Interviewer: This site on a bacterial GIY-YIG domain-containing protein mixes acidic side chains, greasy patches and exposed strand backbone. How does a nanobody satisfy all three?

The target sequence is: MGTRQYWTYILVSGSGNAMYIGVTNDLERRIWEHRNGQGSEFARKYRATRLVYAEEYDNPNDAIAREKQLKGWRRERKNELVRTINPEFRDLMPSE

The starting nanobody is: QVQLQESGGGLVQAGGSLRLSCAASGRTSSLYSMGWFRQAPGKEREFVATITKSGDLTYYTDSVKGRFTISRDNAKNTVYLQMNSLKPDDTAVYYCAATGRRGVVSAQPENYDYWGQGTQVTVSS

Structure prediction before any mutation:
């Protein structure tokens, strides 16, 4: 369906040391904002701009609940989640 | 239950183009990402491209970047692979794959729940 999707997503810094979790209804625009310094203060400060994980939802409340859940996890558990789809932590939305 | 059916394969000269289609039928509303894998004789099945349900995120293996374009028409439950500037190394059986899981972009075949039977693409030099 061409219906609007909601996203829970994970960004990392170039080194992978900083991790940012967010929610959006327009993933491409939101990632562009992060990469152009218009994202959250945290992501901007630590240059967390590499998209390593994202989940689609039909319902914004589900995406928000997932965001809260993931923010409560220890970093190792979040890393394990990323590795289930992206073991090499590749940029899933490369600029080139 | 979901069924995937590929079409559009064939024989083409190097430098040519082909467009593959994959029509999904059945409980297609449960699908999220769809993508393409390929397998050449004697090699492991390899990831080619994937596209999310919304179409907002696409991802390609490096060897096809700039030459192949994945797209999706959800009204027709169909995913496409436009293949330009084809090389003999692109010769393979191309498989359509789909997942009901929310993980967005996966090059990992184990993350795909449904598979088509494959369509042969042969690129002659």
């Amino acid at each position: 369906m061409g219906t609007r999707q909601y996203w829970t997503y994970i960004l990392v810094s170039g080194s992978g040391n900083a991790m940012y979790i967010g929610v959006t209804n327009d993933l491409e625009r939101r990632i562009w904002e992060h990469r152009n310094g218009q994202g959250s203060e945290f992501a901007r400060k630590y240059r967390a701009t590499r998209l390593v994980y994202a989940e689609e939802y039909d319902n914004p409340n589900d995406a928000i609940a997932r965001e809260k859940q993931l923010k409560g996890w220890r970093r190792e558990r979040k890393n394990e989640l990323v590795r289930t789809i992206n073991p090499e932590f590749r940029d899933l939305m490369p600029s080139e | 239950q979901v069924q995937l059916q590929e079409s559009g394969g064939g024989l083409v000269q190097a430098g040519g183009s082909l467009r593959l289609s994959c029509a999904a039928s059945g409980r297609t509303s449960s699908l999220y990402s769809m993508g393409w894998f390929r397998q050449a004789p004697g090699k492991e099945r390899e990831f080619v491209a994937t596209i999310t349900k919304s179409g907002d995120l696409t991802y390609y293996t490096d060897s096809v970047k700039g030459r192949f374009t994945i797209s999706r028409d959800n009204a027709k439950n169909t995913v496409y692979l436009q293949m330009n500037s084809l090389k003999p190394d692109d010769t393979a059986v191309y498989y359509c794959a789909a997942t009901g899981r929310r993980g967005v972009v996966s090059a990992q075949p184990e993350n795909y729940d449904y598979w088509g039977q494959g369509t042969q693409v042969t690129v002659s030099s």

Designer: Every structure and binding effect here is a prediction and may be mistaken. Numbering runs sequentially along each chain, with no antibody scheme. Each design is compared with the template, the best one so far.

Interviewer: The binder's L57, in CDR2, rests on the target's L51 and M93, while T58 grazes the target's L92. Do L57F and T58L strengthen binding?

Designer: No, predicted binding gets weaker, and no reliable pose emerges. Phenylalanine may be too bulky there, but the mutations can't be separated.

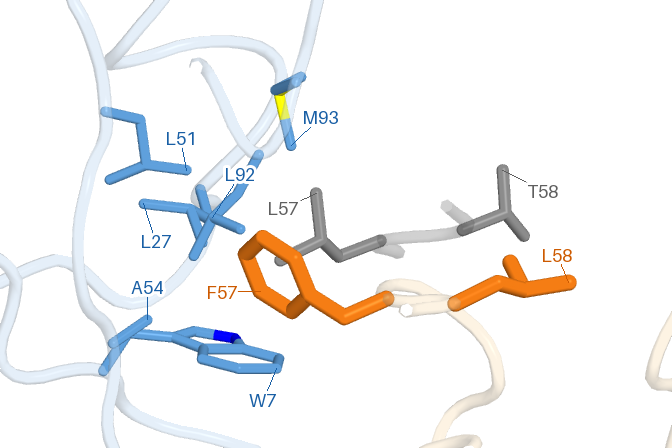
L57F and T58L near the target's L51, L92 and M93, with old side chains gray, new ones orange and target residues blue. Only one of the repeated predictions is pictured each time, with dashes for its possible hydrogen bonds; the text follows the consensus of the predictions, so the two can differ.

Interviewer: Would the binder do better or worse with D56N, L57R, V105Y and N111H? D56 skims the target's W7, E28 and M93, and L57 sits as before. In CDR3, V105 lies against the target's L92 and N111 hydrogen-bonds to its T84 backbone.

Designer: Far worse, apparently, with no trustworthy pose. Putting arginine's charge into a greasy patch is one plausible cost.

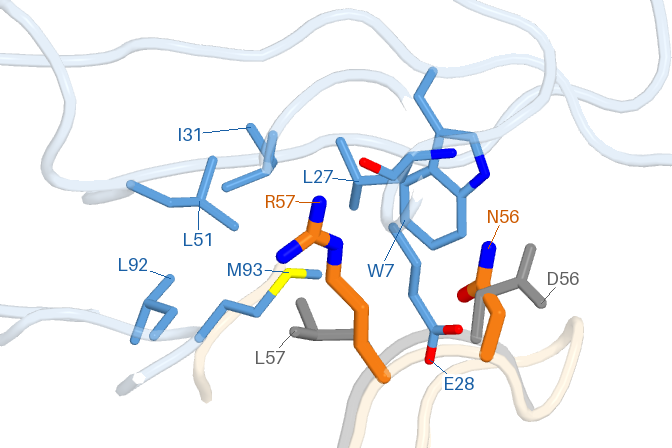
L57R and D56N, laid onto the earlier pose, near the target's W7, E28 and M93.

Interviewer: The binder's Y32, in CDR1, leans on the target's E56, and G103 brushes its Y53 and A54. Tighter or looser after Y32D and G103D?

Designer: Much looser in the prediction, and the placement is uncertain. The acidic target strand may repel the added carboxylates.

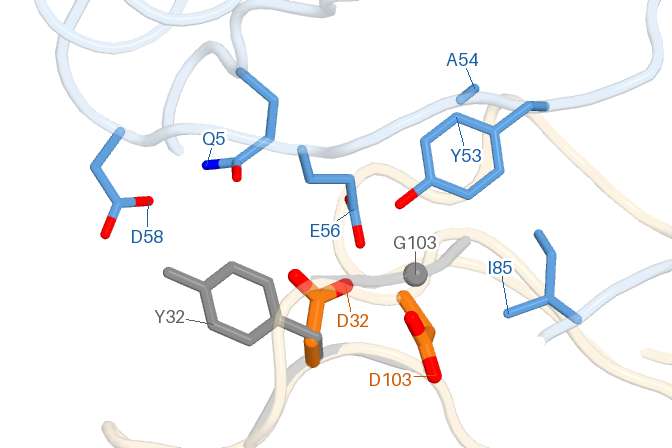
G103D and Y32D, laid onto the earlier pose, near the target's Y53, A54 and E56.

Interviewer: If we make L57I and R101L, do we lose affinity? L57 meets the target's L51 and M93, and R101 has no lasting contact.

Designer: No, we are predicted to gain it, and this becomes the template. I57 meets the target's L27 and M93, while L101 makes no steady contact. The binder's S54 gains a hydrogen bond to the target's E56, though V104 loses its backbone bond to the target's A54. These contacts don't clearly explain the gain.

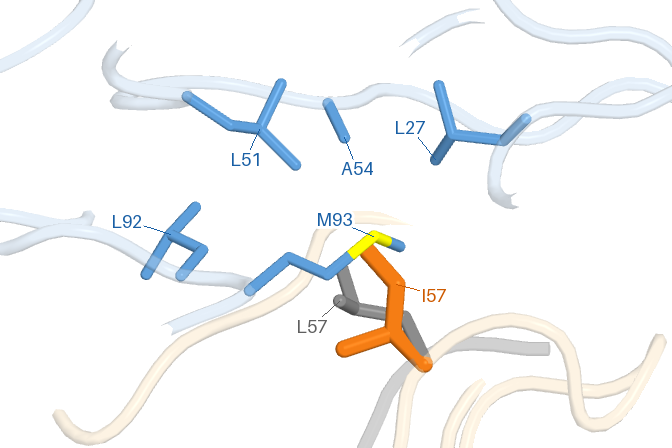
L57I near the target's L27, L51 and M93.

Interviewer: The binder's K53 touches the target's Q5, bonds through its backbone to E56 and forms a salt bridge with D58. I57 covers the target's L27 and M93. Do K53R and I57L strengthen binding?

Designer: No, computed binding gets much weaker. R53 keeps the bond and bridge but leaves Q5, and L57 adds the target's L92. The binder's Y32 and D56 lose their hold on the target's E56 and W7, respectively. That hardly accounts for so large a drop.

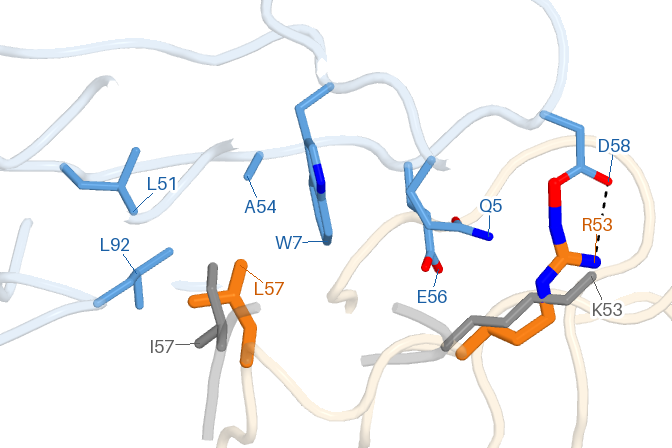
I57L and K53R near the target's L51, E56, D58 and L92.

Interviewer: Take those same mutations along with T52S and V104A. T52 sits on the target's W7, and V104 on its I85. Better or worse?

Designer: Better, by the prediction, and all four enter the template. S52 stays on W7, R53 keeps its bond and bridge, and L57 returns to the target's L51 and M93. A104 touches W7 and restores the backbone pairing with the target's A54, while R102 settles along its E55 to Y57. T52S, V104A or both make the difference, perhaps because smaller side chains let the loops approach the strand.

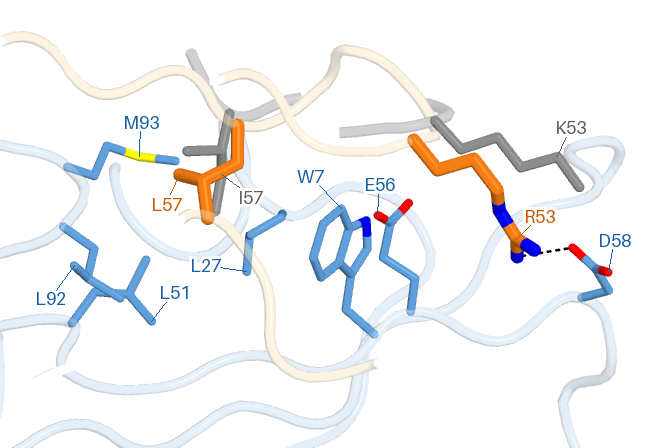
I57L and K53R near the target's L51, E56, D58 and M93.

Interviewer: Tighter or looser after D56G and G103A? D56 only skims the target's Q5, W7 and M93, and G103 its Y53 to E55 and I85.

Designer: Tighter, as modelled, so both carry forward. G56 just grazes W7. A103 nestles against Y53 and I85, and A104 now also rests against the target's A54. The new methyl may fill a small gap, and shedding an acid may help too.

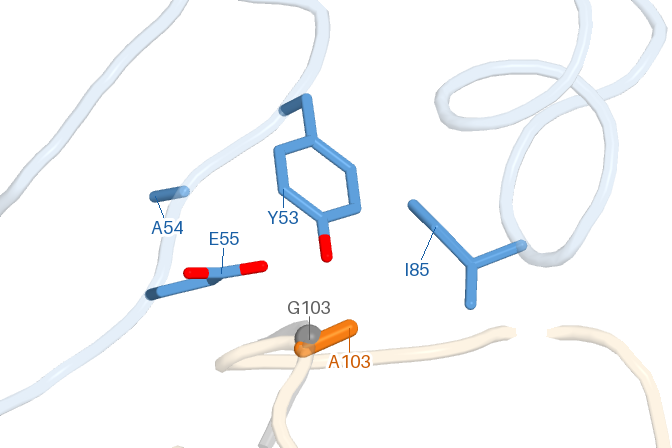
G103A beside the target's Y53 and I85.

Interviewer: R53 and S54 both hydrogen-bond to the target's E56, and S54 touches its Q5. T58 and A107 barely reach its L92 and I85, respectively. Do R53Y, S54D, T58I and A107L cost affinity?

Designer: Yes, predicted affinity falls sharply, with no dependable pose. Removing a positive charge and adding a negative one beside the target's E56 and D58 is a likely cause.

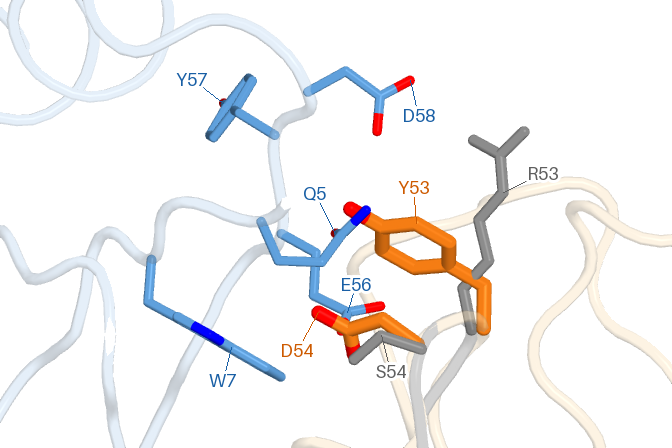
R53Y and S54D, laid onto the earlier pose, near the target's Q5, E56 and D58.

Interviewer: Do S54L and R102M strengthen binding? S54 holds the target's E56 by both backbone and hydroxyl. R102 lies along the target's E55 and Y57 and bonds to the E56 backbone.

Designer: No, binding is expected to weaken. L54 touches and backbone-bonds to the target's Q5 and E56, but has no hydroxyl to offer. M102 retains only Y57. The lost side-chain hydrogen bonds may outweigh the added packing.

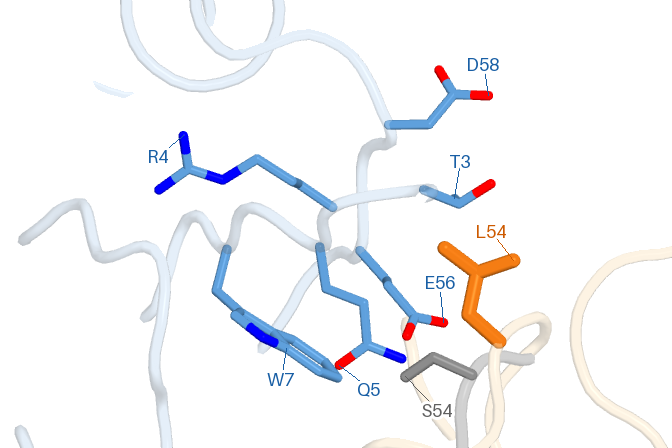
S54L beside the target's Q5 and E56.

Interviewer: Y32 now hardly reaches the target's E56, and V105 rests on its L92. Better or worse after Y32T and V105E?

Designer: Far worse, apparently, and no convincing pose forms. A carboxylate against leucine would give up water without gaining a partner, though Y32T could also contribute.

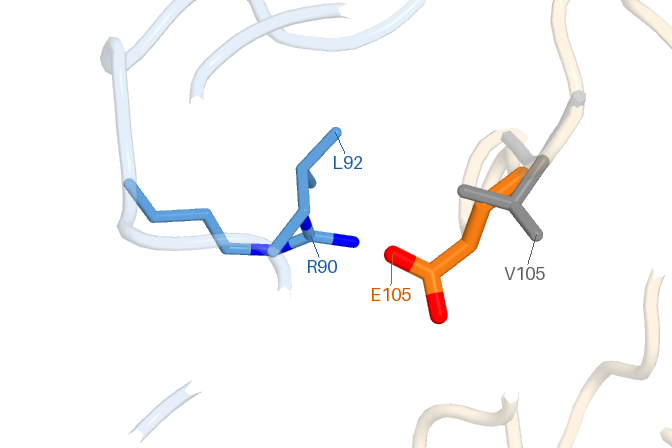
V105E near the target's R90 and L92.

Interviewer: Tighter or looser after L101F and V105W? L101 brushes the target's I85, and V105 is still on its L92.

Designer: Looser, the prediction says. F101 reaches I85, and W105 spreads across the target's I85, N86 and L92. But the binder's L57, A104 and Q108 lose packing on the target's W7, A54 and I85, respectively. The big rings may displace their neighbours.

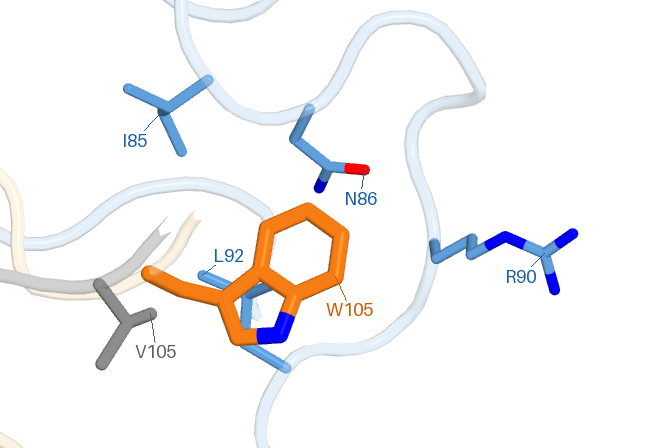
V105W beside the target's I85, N86 and L92.

Interviewer: Y59 touches the target's L92, and S106 its I85. R102 runs along the target strand, where A104 pairs with A54 and meets W7. Do we lose affinity with Y59R, R102P, A104K and S106A?

Designer: Yes, computed affinity falls steeply, and the pose is unresolved. Proline cannot donate a hydrogen bond, and lysine probably crowds the strand pairing, but no single cause is isolated.

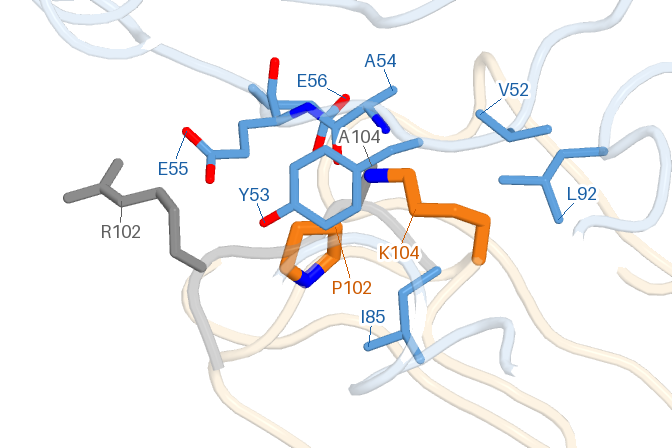
A104K and R102P, laid onto the earlier pose, near the target's A54, E55 and E56.

Interviewer: Neither S33 nor G100 in the binder steadily touches the target. Do S33P and G100E strengthen binding?

Designer: Yes, they strengthen predicted binding and join the template. Neither new residue makes steady contact. R53 gains a bond to the target's E56 backbone as R102 loses its own and meets the target's R66, a like charge. The contacts don't explain the gain, though both mutations could restrict loop flexibility.

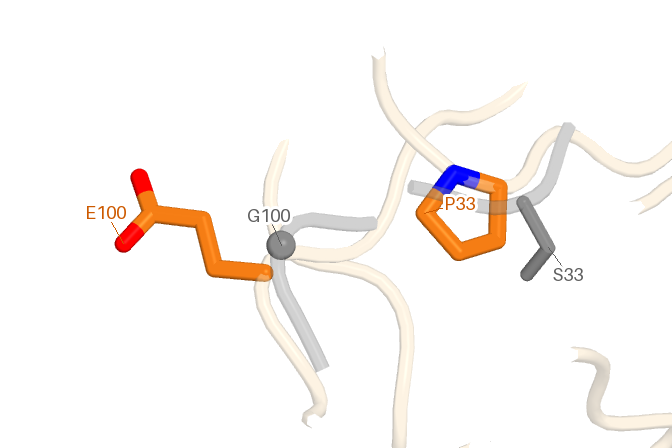
S33P and G100E, with no target residue close enough to draw.

Interviewer: S52 lies on the target's W7 and hydrogen-bonds to its E56, and Y59 covers its L92. Better or worse after S52I and Y59V?

Designer: Much worse, as modelled. I52 keeps W7 but loses the hydrogen bond, and V59 scarcely reaches L92. The binder's L57 also slips off the target's W7 and L27. Position 52 probably suits a small hydroxyl, and 59 may need more reach.

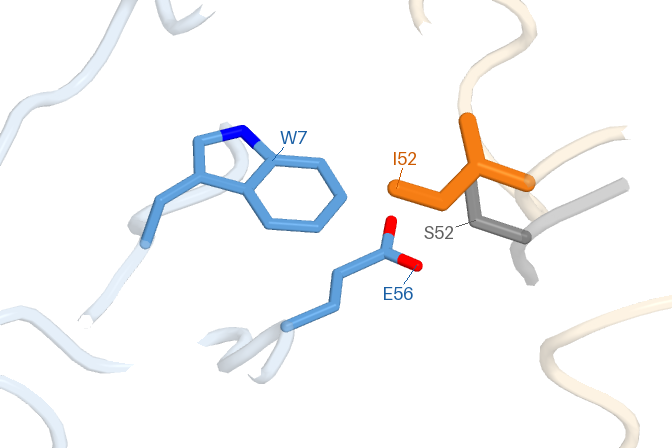
S52I beside the target's W7 and E56.

Interviewer: R102 lies against the target's E55, Y57 and R66, and A107 grazes its I85. Tighter or looser after R102I and A107S?

Designer: Neither, really, in the prediction, so the template stays. I102 keeps E55 and Y57 without the nearby like charge, and S107 bonds to the I85 backbone. Arginine seems dispensable here, unless the serine compensates.

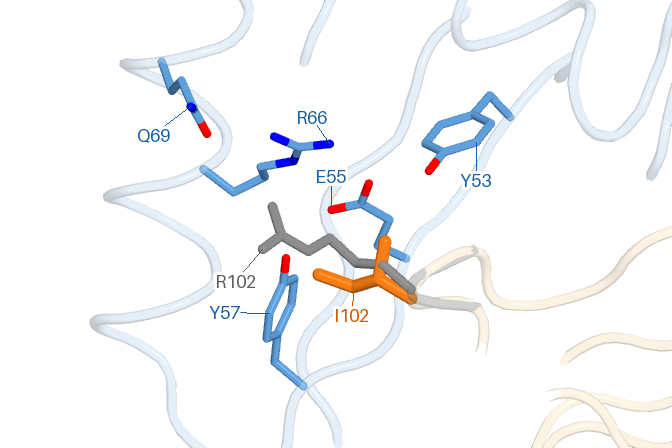
R102I near the target's E55, Y57 and R66.

Interviewer: S52 and R53 grip the target's E56, and R53 bridges to its D58. L57 meets the target's W7 and L27, and Y59 its L92. If we make S52D, R53H, L57F and Y59R, do we lose affinity?

Designer: Yes, a large loss is predicted, with no credible pose. Aspartate would face a glutamate, and mostly neutral histidine would make a poor salt bridge, though the other mutations may matter too.

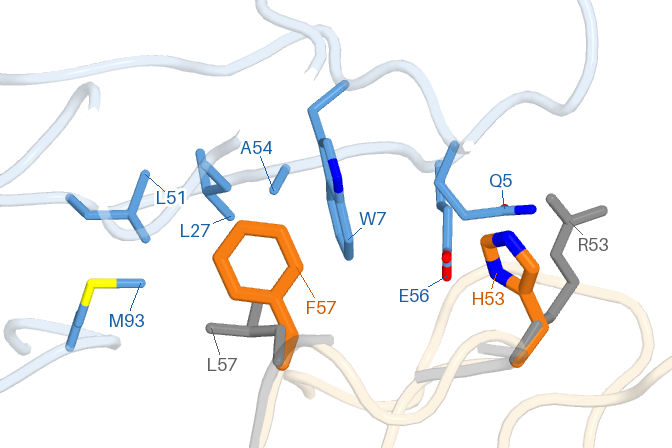
R53H and L57F, laid onto the earlier pose, near the target's W7, L27 and E56.

Interviewer: S54 touches the target's Q5 and bonds to its E56. A104 fits against the target's W7, A54 and E55. Do S54R and A104F strengthen binding?

Designer: No, predicted binding gets far weaker. R54 forms a salt bridge with the target's D58, but its hydrogen bonds to E56 go, as does S52's. F104 keeps the backbone pairing and loses the packing. Both sites look too cramped for large side chains.

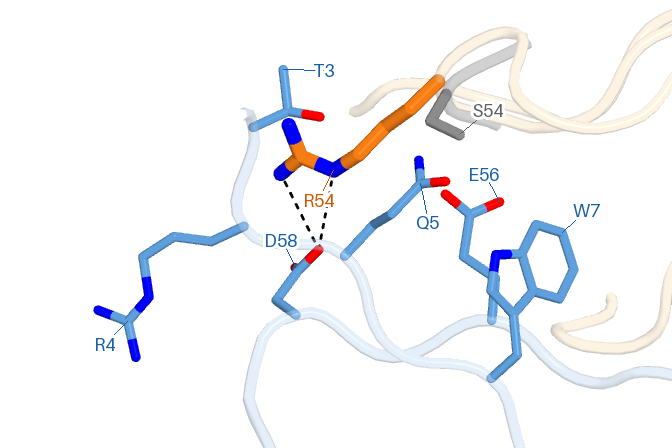
S54R near the target's Q5, E56 and D58.

Interviewer: Which design is best overall?

Designer: The template carrying S33P, T52S, K53R, D56G, G100E, R101L, G103A and V104A, with leucine restored at 57. It is predicted to bind far better than the start, with a confidently modelled interface.

Its sequence is: QVQLQESGGGLVQAGGSLRLSCAASGRTSSLYPMGWFRQAPGKEREFVATISRSGGLTYYTDSVKGRFTISRDNAKNTVYLQMNSLKPDDTAVYYCAATELRAAVSAQPENYDYWGQGTQVTVSS

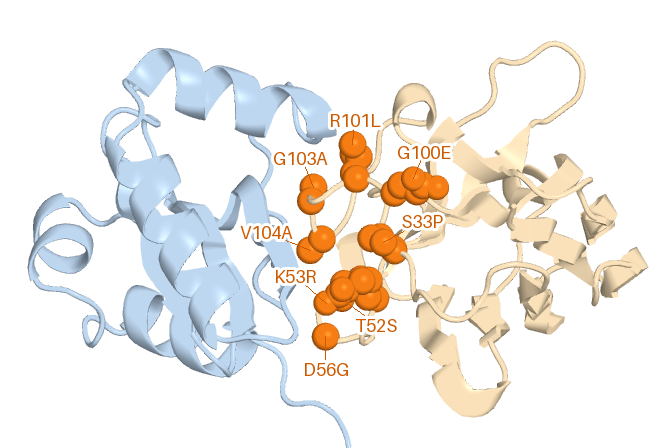
The final complex, with the target pale blue, the binder pale orange and side chains that differ from the start as orange spheres.

Interviewer: What does this target want from a binder?

Designer: The predictions favor small hydroxyls at binder positions 52 and 54 to hold the target's E56, and a positive residue at 53 for its D58. They favor alanines at 103 and 104, where CDR3 pairs with the target's A54 backbone. An aliphatic residue at 57 suits the target's W7 and L27, and tyrosine at 59 covers its L92. Position 102 needs to pack along the strand, perhaps without a charge. At the rim, the binder's S106, Q108 and N111 hold the target's T84 to P87 stretch, and its D62 bridges to the target's R90.

Since the mutations came in groups, these preferences are inferences. The predictions argue against acids facing the acidic strand, charges on the greasy patches, and bulky side chains at 52, 54, 104 and 105.